# Side-chain replacements in a nanobody against a DUF1934 protein

The target was a DUF1934 domain-containing protein from unclassified Candidatus Epulonipiscium.

Target sequence: MDNIKLHIKEIQSYEDFQNETKYTVNAKMGKKDKTVFIRYEHEGIKVNIKVKNEKIEISQEENGISKNILIFIENKPWQYRLYTEVGNIDIKISTQKIEYSYEPLHLYLKYDVLMNEKKISTNEYHYNLDL

Starting nanobody, numbered sequentially like the target: QVQLVESGGRLVQTGGSLRLSCAASGDISRINLYGWFRQAPGKEREFVAAIIAGGTATYYADSVAGRFTISRDNAKNTVALQMNSLKPEDTAIYYCAADGKGLFGIFNFYWGQGTQVTVSS

Structure prediction before any mutation:
């Protein structure tokens, strides 16, 4: 696993409001066979990204507690049950676009987040090497 | 830390109206969405309504659409749920919720203590 710096831009768009956040993380990146792994920590949350065969899996861990694995595949909706300490919430993620390259590392995700089949937001994530 | 305190739950007759209120305090600058959920005995907590913290967009579960209205008073940091045409199946503990935004748009809810709404026949 190589040590890299990633510039991350998050855009969250609601019907009448948009929020943008930018930050840089120290990440570890590795490739085995045709699978790319990216790991970093941000604000106490450990993030693991796995890229294989046009599929992106993202898992998260906070304070030793694993969150659901999010799966992103272009034009394929994926439904999740989020388990919380006080109750469970069903959401759907509908991936609109994935753009990915390894050299140089670039990852773009665009997807909708739905709760009870109602679109709450469209999210975009840009990952680029920070030279 | 975000604290949410609900008030206004009580016993009402079928067809009646009730307004719930939720006061938000603490580190609320990062909240993207406020909502109401409810839990009837023996059932899982279910979504009722949501309002975007930075805008005016609202969302409703099909079971309450047209009867309930979520609103927000930004100056007082309060969220309200106006409930009209109440039915016995609306009987539940109602919880105020605030989404502190998890990574990748995973909801990270803070919850209030709940307020009991009982709708009698």
């Amino acid at each position: 696993m190589d040590n890299i710096k990633l510039h991350i831009k998050e855009i969250q768009s609601y019907e009448d409001f948009q929020n943008e956040t930018k930050y840089t993380v120290n990440a570890k990146m590795g490739k085995k066979d045709k699978t790319v792994f990216i790991r970093y920590e941000h604000e106490g949350i450990k993030v693991n990204i796995k890229v294989k065969n046009e599929k992106i899996e993202i898992s998260q861990e906070e304070n030793g507690i694993s969150k659901n694995i999010l799966i992103f595949i272009e034009n394929k909706p994926w439904q999740y049950r989020l388990y919380t300490e006080v109750g469970n919430i069903d959401i759907k993620i509908s991936t609109q676009k994935i753009e990915y390259s390894y050299e140089p590392l670039h990852l773009y995700l665009k997807y909708d987040v739905l709760m009870n089949e109602k679109k709450i937001s469209t999210n975009e994530y840009h990952y680029n090497l920070d030279l | 830390q975000v604290q949410l305190v609900e008030s206004g739950g009580r016993l009402v007759q079928t067809g009646g109206s009730l307004r719930l209120s939720c006061a938000a305090s603490g580190d609320i600058s990062r909240i993207n969405l406020y909502g109401w959920f409810r839990q009837a005995p023996g059932k899982e907590r279910e979504f009722v309504a949501a309002i975007i913290a930075g805008g005016t967009a609202t969302y409703y579960a099909d079971s309450v659409a047209g009867r309930f209205t979520i609103s927000r008073d930004n100056a007082k940091n309060t969220v309200a749920l106006q409930m009209n045409s109440l039915k016995p199946e609306d009987t539940a503990i109602y919880y105020c919720a605030a989404d502190g935004k998890g990574l990748f748009g995973i909801f990270n809810f803070y919850w209030g203590q709940g307020t009991q709404v009982t709708v009698s026949s």

All structures and binding effects here were computed, not measured, and may be mistaken.

## 1. Y59D

In the starting nanobody, the initial reference, CDR2 Tyr59 lay against target Ile120 and hydrogen-bonded to its backbone. Replacing it with aspartate was predicted to be very harmful. Asp59 only grazed Ile120, and binder Phe47 lost target Met115 and Asn116. A short, charged side chain probably could not match tyrosine's reach or cover a nonpolar surface.

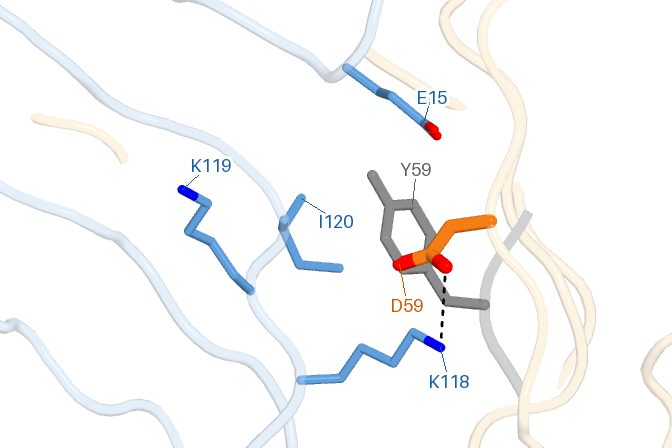
Y59D beside target Lys118 and Ile120, with the old side chain gray, the new one orange and target residues blue. Dashes in these pictures mark polar contacts in a single prediction; the discussion ignores those that don't recur across predictions.

## 2. R30I, G55A, Y59D and F104W

CDR1 Arg30 had no stable target contact, CDR2 Gly55 skimmed target Asp16 and Phe17, and Tyr59 held target Ile120. CDR3 Phe104 nestled among target Val47, Ile58, Leu70, Tyr125 and Tyr127. The candidate was a large predicted loss, with no reliable binding geometry. Y59D might have been enough to cause this, so the other replacements could not be judged.

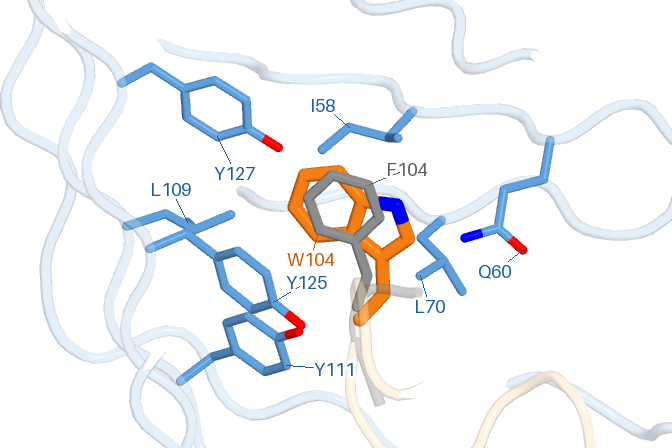
F104W among target Ile58, Leu70, Tyr125 and Tyr127.

## 3. N32V, G54R, A57H and F107P

CDR1 Asn32 hydrogen-bonded to target Gln12, while CDR2 Gly54 and Ala57 only brushed the target's Glu15–Phe17 stretch. CDR3 Phe107 touched target Ile91, Val113, Met115 and Ile120.

Together the replacements were predicted to be helpful, and this candidate became the reference. Val32 met target Tyr14 and Phe17. Arg54 lay along Phe17 and hydrogen-bonded to target Asn19, and His57 rested on target Glu15 with a backbone hydrogen bond to Asp16. Pro107 sat against target Leu82 and Ile91. Fuller coverage of the Tyr14–Asn19 segment may have helped, as may proline's stiffening of CDR3, but no replacement was isolated.

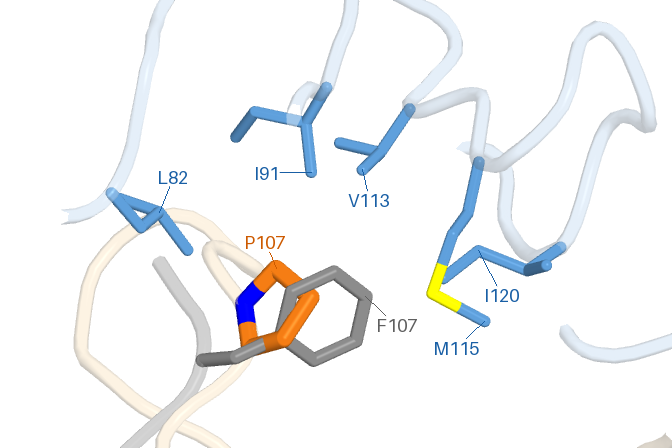
F107P near target Leu82, Ile91, Val113 and Met115.

## 4. I106S

CDR3 Ile106 filled a hydrophobic patch formed by target Leu70, Leu82, Ile91 and Ile93. With serine there, the prediction was a large loss. Ser106 left that patch and only skimmed target Tyr80 and Asn123. New hydrogen bonds elsewhere in CDR3 apparently could not repay the loss of nonpolar burial.

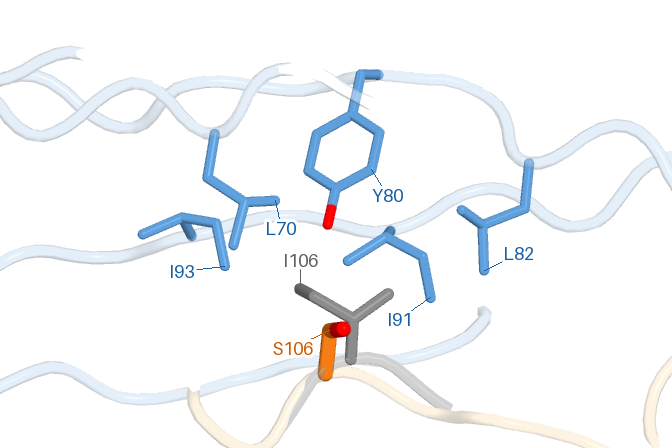
I106S with target Leu70, Leu82, Ile91 and Ile93.

## 5. R54K, G55V, H57R and G105Y

In CDR2, Arg54 engaged target Phe17 and Asn19, Gly55 grazed Asp16, and His57 contacted Glu15 and Asp16. CDR3 Gly105 lay loosely near target Gln12, Asn123 and Tyr125. The combination was predicted to be very harmful and gave no dependable model of the complex. Replacing two flexible glycines may have strained the loops, but the cause remained unresolved.

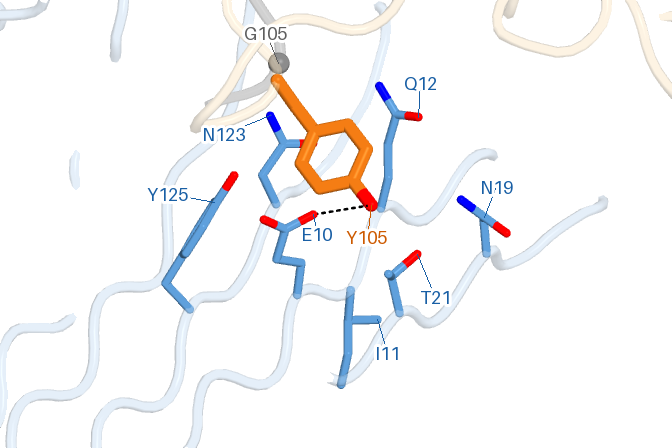
G105Y near target Gln12, Asn123 and Tyr125.

## 6. V32W, K101S, G105N and F109I

Binder Val32 touched target Tyr14 and Phe17. In CDR3, Lys101 hydrogen-bonded to target Gln12, Gly105 made only glancing contacts, and Phe109 covered target Ile89 and Met115.

A large predicted loss followed. Asn105 hydrogen-bonded to target Tyr14, Ser121 and Asn123, but Trp32 lost Phe17, Ser101 made no lasting contact, and Ile109 lost Met115. The salt bridge from binder Glu44 to target Arg81 also disappeared. The new polar contacts seemingly could not offset these scattered losses.

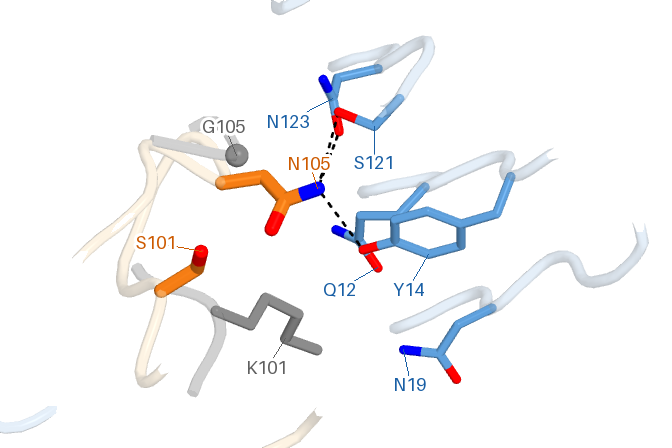
G105N and K101S near target Gln12, Tyr14, Ser121 and Asn123.

## 7. T56D

CDR2 Thr56 hydrogen-bonded to target Asp16 through its backbone. Aspartate was predicted to be harmless, with no clear gain, so the reference stayed. Asp56 kept the bond, which probably explained why even a negative side chain was tolerated near an acidic target residue.

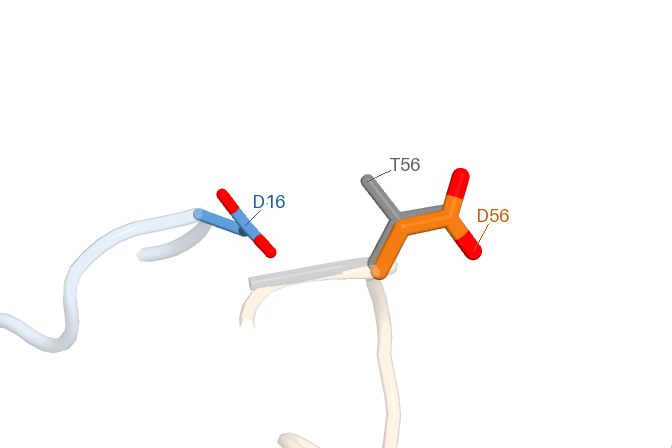
T56D beside target Asp16.

## 8. I52L

CDR2 Ile52 lay against target Glu15, Asp16 and Phe17. Its isomer leucine brought a predicted gain and was carried into the new reference. Leu52 kept those contacts and added target Tyr14, while binder Tyr59 settled against target Ile120 again. Leucine branches farther from the backbone, which likely fitted this surface better at the same size.

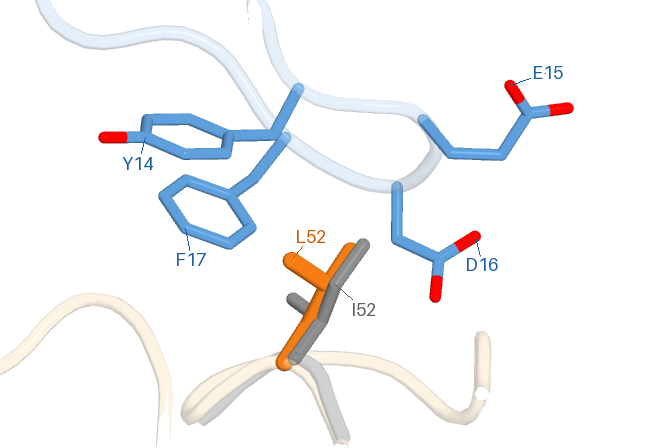
I52L against target Tyr14, Glu15, Asp16 and Phe17.

## 9. L52I, G55I, I106V and P107L

Binder Leu52 spanned target Tyr14 through Phe17, with Gly55 just reaching Asp16. In CDR3, Ile106 occupied the patch around target Leu70 and Ile91, and Pro107 also touched Ile91.

This candidate was predicted to be very harmful. Ile52 lost Glu15 and Asp16, although Ile55 reached Phe17. Val106 moved to target Ile91 and Val113, and Leu107 to Gln60 and Leu70, suggesting a rearranged CDR3. Binder Glu44 also approached the like-charged target Asp90. Keeping side chains hydrophobic evidently did not preserve their fit.

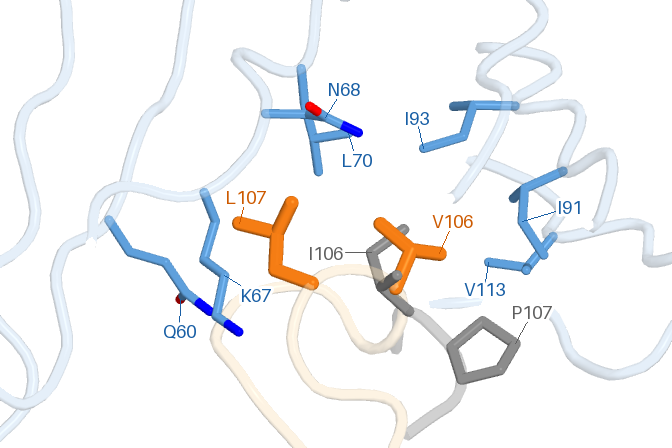
I106V and P107L near target Gln60, Leu70, Ile91 and Val113.

## 10. L33M, R54V, T56I and F104W

CDR1 Leu33 grazed target Met115, while Arg54 and Thr56 in CDR2 hydrogen-bonded to target Asn19 and Asp16, respectively. Binder Phe104 sat in the pocket lined by target Val47, Ile58, Gln60, Leu70 and Tyr125.

The result was a large predicted loss. Met33 reached target Ile120 and Ile56 kept its backbone bond, but Val54 could not hydrogen-bond to Asn19. Trp104 gave up Val47 and Gln60 while gaining target Tyr127 and a backbone bond to Asn123. The missing Asn19 bond or the bulkier ring's altered seating may have been responsible.

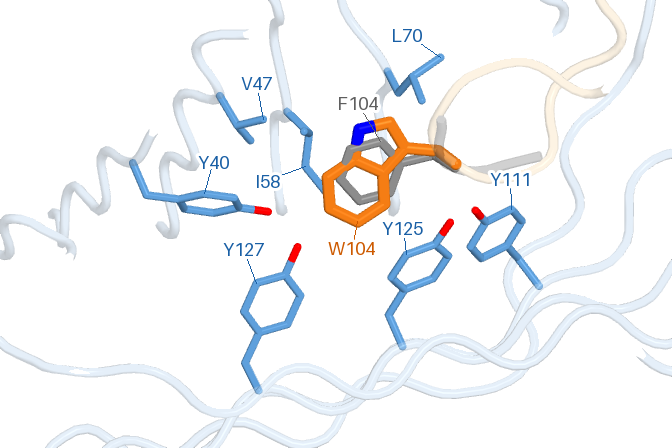
F104W with target Val47, Ile58, Leu70 and Tyr125.

## 11. V32T, L52Q, Y59H and I106S

Binder Val32 and Leu52 shared target Tyr14 and Phe17, Tyr59 touched target Ile120, and Ile106 covered the Leu70 patch. Making all four more polar was predicted to be very harmful, and the nanobody could not be placed reliably. Weaker hydrophobic burial was a plausible cause, especially as I106S had already been costly alone.

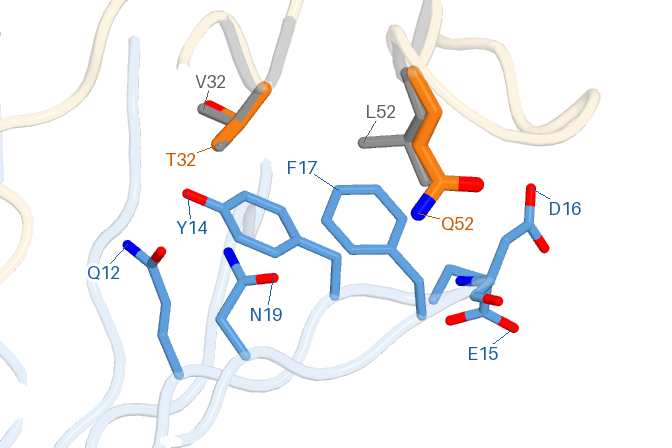
L52Q and V32T, overlaid on the reference's pose, near target Tyr14 and Phe17.

## 12. H57N

CDR2 His57 rested on target Glu15 and made a backbone hydrogen bond to Asp16. Asparagine produced a large predicted loss. Asn57 hydrogen-bonded to Glu15 but lost the bond to Asp16, while binder Val32 and Leu52 slipped off target Phe17 and Glu15, respectively. The histidine ring may have helped seat the binder on this loop in a way that a smaller amide could not.

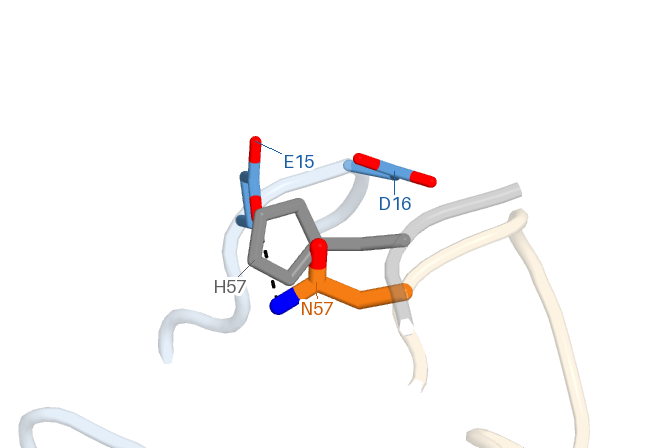
H57N beside target Glu15 and Asp16.

## 13. L103N

CDR3 Leu103 leaned on target Ile45. The replacement was predicted to be helpful, making this candidate the reference. Asn103 traded that contact for a hydrogen bond to target Gln60. An amide can both donate and accept hydrogen bonds, and it probably suited this partly polar edge of the Phe104 pocket better than leucine.

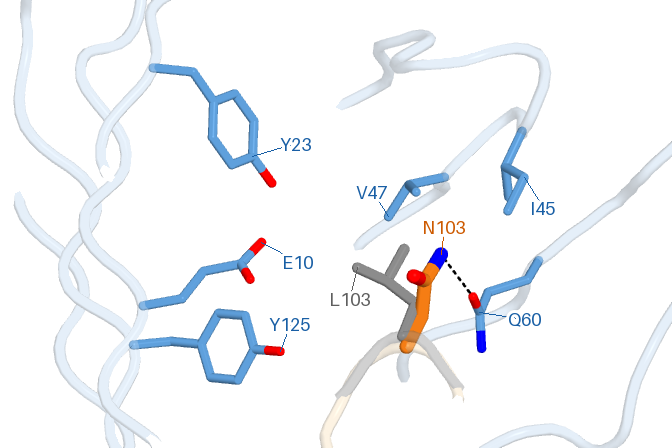
L103N near target Ile45 and Gln60.

## 14. L52W, K101R, I106V and P107Y

Binder Leu52 covered target Tyr14 through Phe17, and Lys101 lay against target Gln12. Ile106 and Pro107 shared target Leu82 and Ile91. The candidate was a large predicted loss, and its position on the target was uncertain. Big aromatic rings at 52 and 107 might have crowded the interface, though no contacts were available to confirm this.

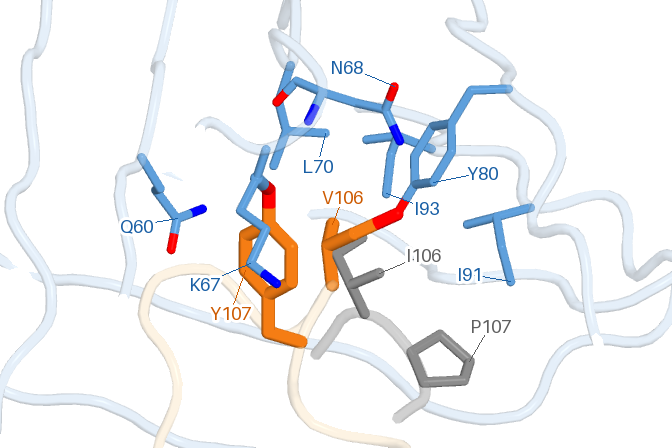
I106V and P107Y near target Leu70, Tyr80, Ile91 and Ile93.

## 15. G105M

CDR3 Gly105 lightly touched target Gln12, Tyr111, Val113, Asn123 and Tyr125. Methionine was predicted to be harmless but no improvement, and was not kept. Met105 reached target Ile58, Leu70 and Tyr125, with backbone bonds to Tyr111 and Asn123. However, binder Phe104 lost target Val47 and Ile58. The neighbors appeared to compete for one pocket, exchanging contacts without net benefit.

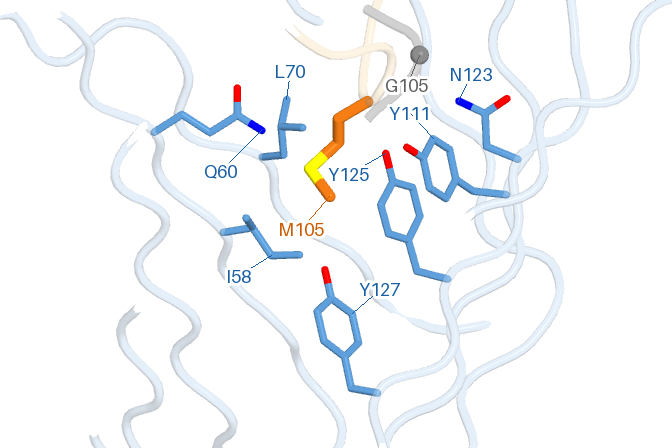
G105M among target Ile58, Leu70, Tyr111 and Tyr125.

## 16. P107V

CDR3 Pro107 sat against target Leu82 and Ile91. Valine, though similar in size, was predicted to be very harmful. Val107 retained only Ile91, and binder Ile106 lost both Leu82 and Ile91. Proline's ring restricts the backbone, so it probably held the loop in a shape that presented Ile106 to the target.

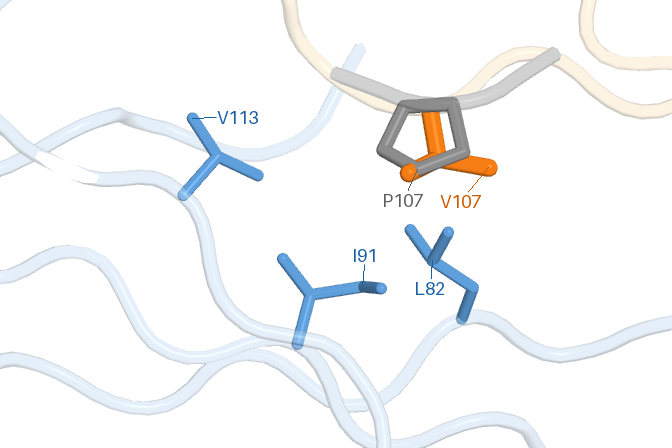
P107V near target Leu82, Ile91 and Val113.

## 17. V32I, L52K, F104W and P107Y

Binder Val32 and Leu52 contacted target Tyr14 and Phe17, Phe104 filled the pocket by target Ile58, and Pro107 touched target Leu82 and Ile91. These replacements gave a large predicted loss and no trustworthy binding arrangement. Removing proline again might have contributed, as might a charge at 52, but the effects could not be separated.

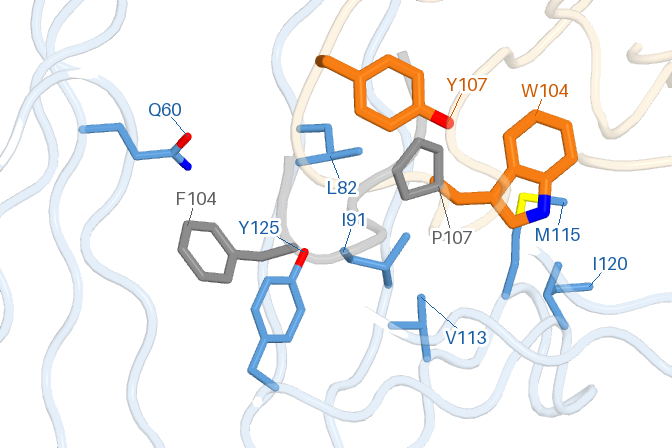
F104W and P107Y, overlaid on the reference's pose, near target Gln60, Leu82, Ile91 and Tyr125.

## The final design and the target's preferences

Candidate 13 was best overall, carrying N32V, I52L, G54R, A57H, L103N and F107P. It was a large predicted gain over the start, with a confidently modelled interface.

Final sequence: QVQLVESGGRLVQTGGSLRLSCAASGDISRIVLYGWFRQAPGKEREFVAAILARGTHTYYADSVAGRFTISRDNAKNTVALQMNSLKPEDTAIYYCAADGKGNFGIPNFYWGQGTQVTVSS

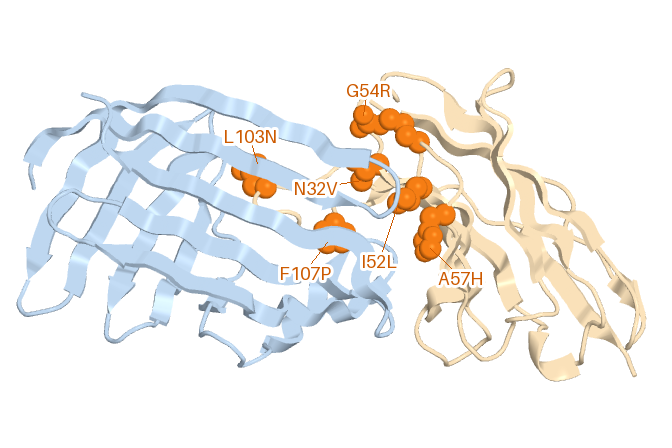
The final complex, with the target pale blue, the binder pale orange and side chains differing from the start as orange spheres.

In CDR3, the predictions favored hydrophobic anchors on the target's strands: Phe104 in the pocket by target Ile58, Leu70 and Tyr125, and Ile106 on the Leu82–Ile91 patch. They also favored proline at 107, probably for loop shape, and asparagine at 103 to pair with target Gln60.

Along the target's Tyr14–Asn19 segment, they favored leucine at binder position 52 and histidine at 57, with Val32 and Arg54 supported only as part of a group. Tyr59 suited target Ile120. Binder Phe37, Phe47, Phe109 and Trp111 collectively covered target Val86, Ile89 and Met115, and binder Glu44 and Asp62 formed salt bridges with target Arg81 and Lys118, though none of these was varied alone.

Binder positions 56 and 105 tolerated aspartate and methionine, respectively, without benefit. The predictions argued against small polar residues at 59 or 106, asparagine at 57 and valine at 107. Bulky aromatic replacements at 32, 52, 104, 105 and 107 appeared only in combinations predicted to be harmful, which warranted caution without proving any one at fault.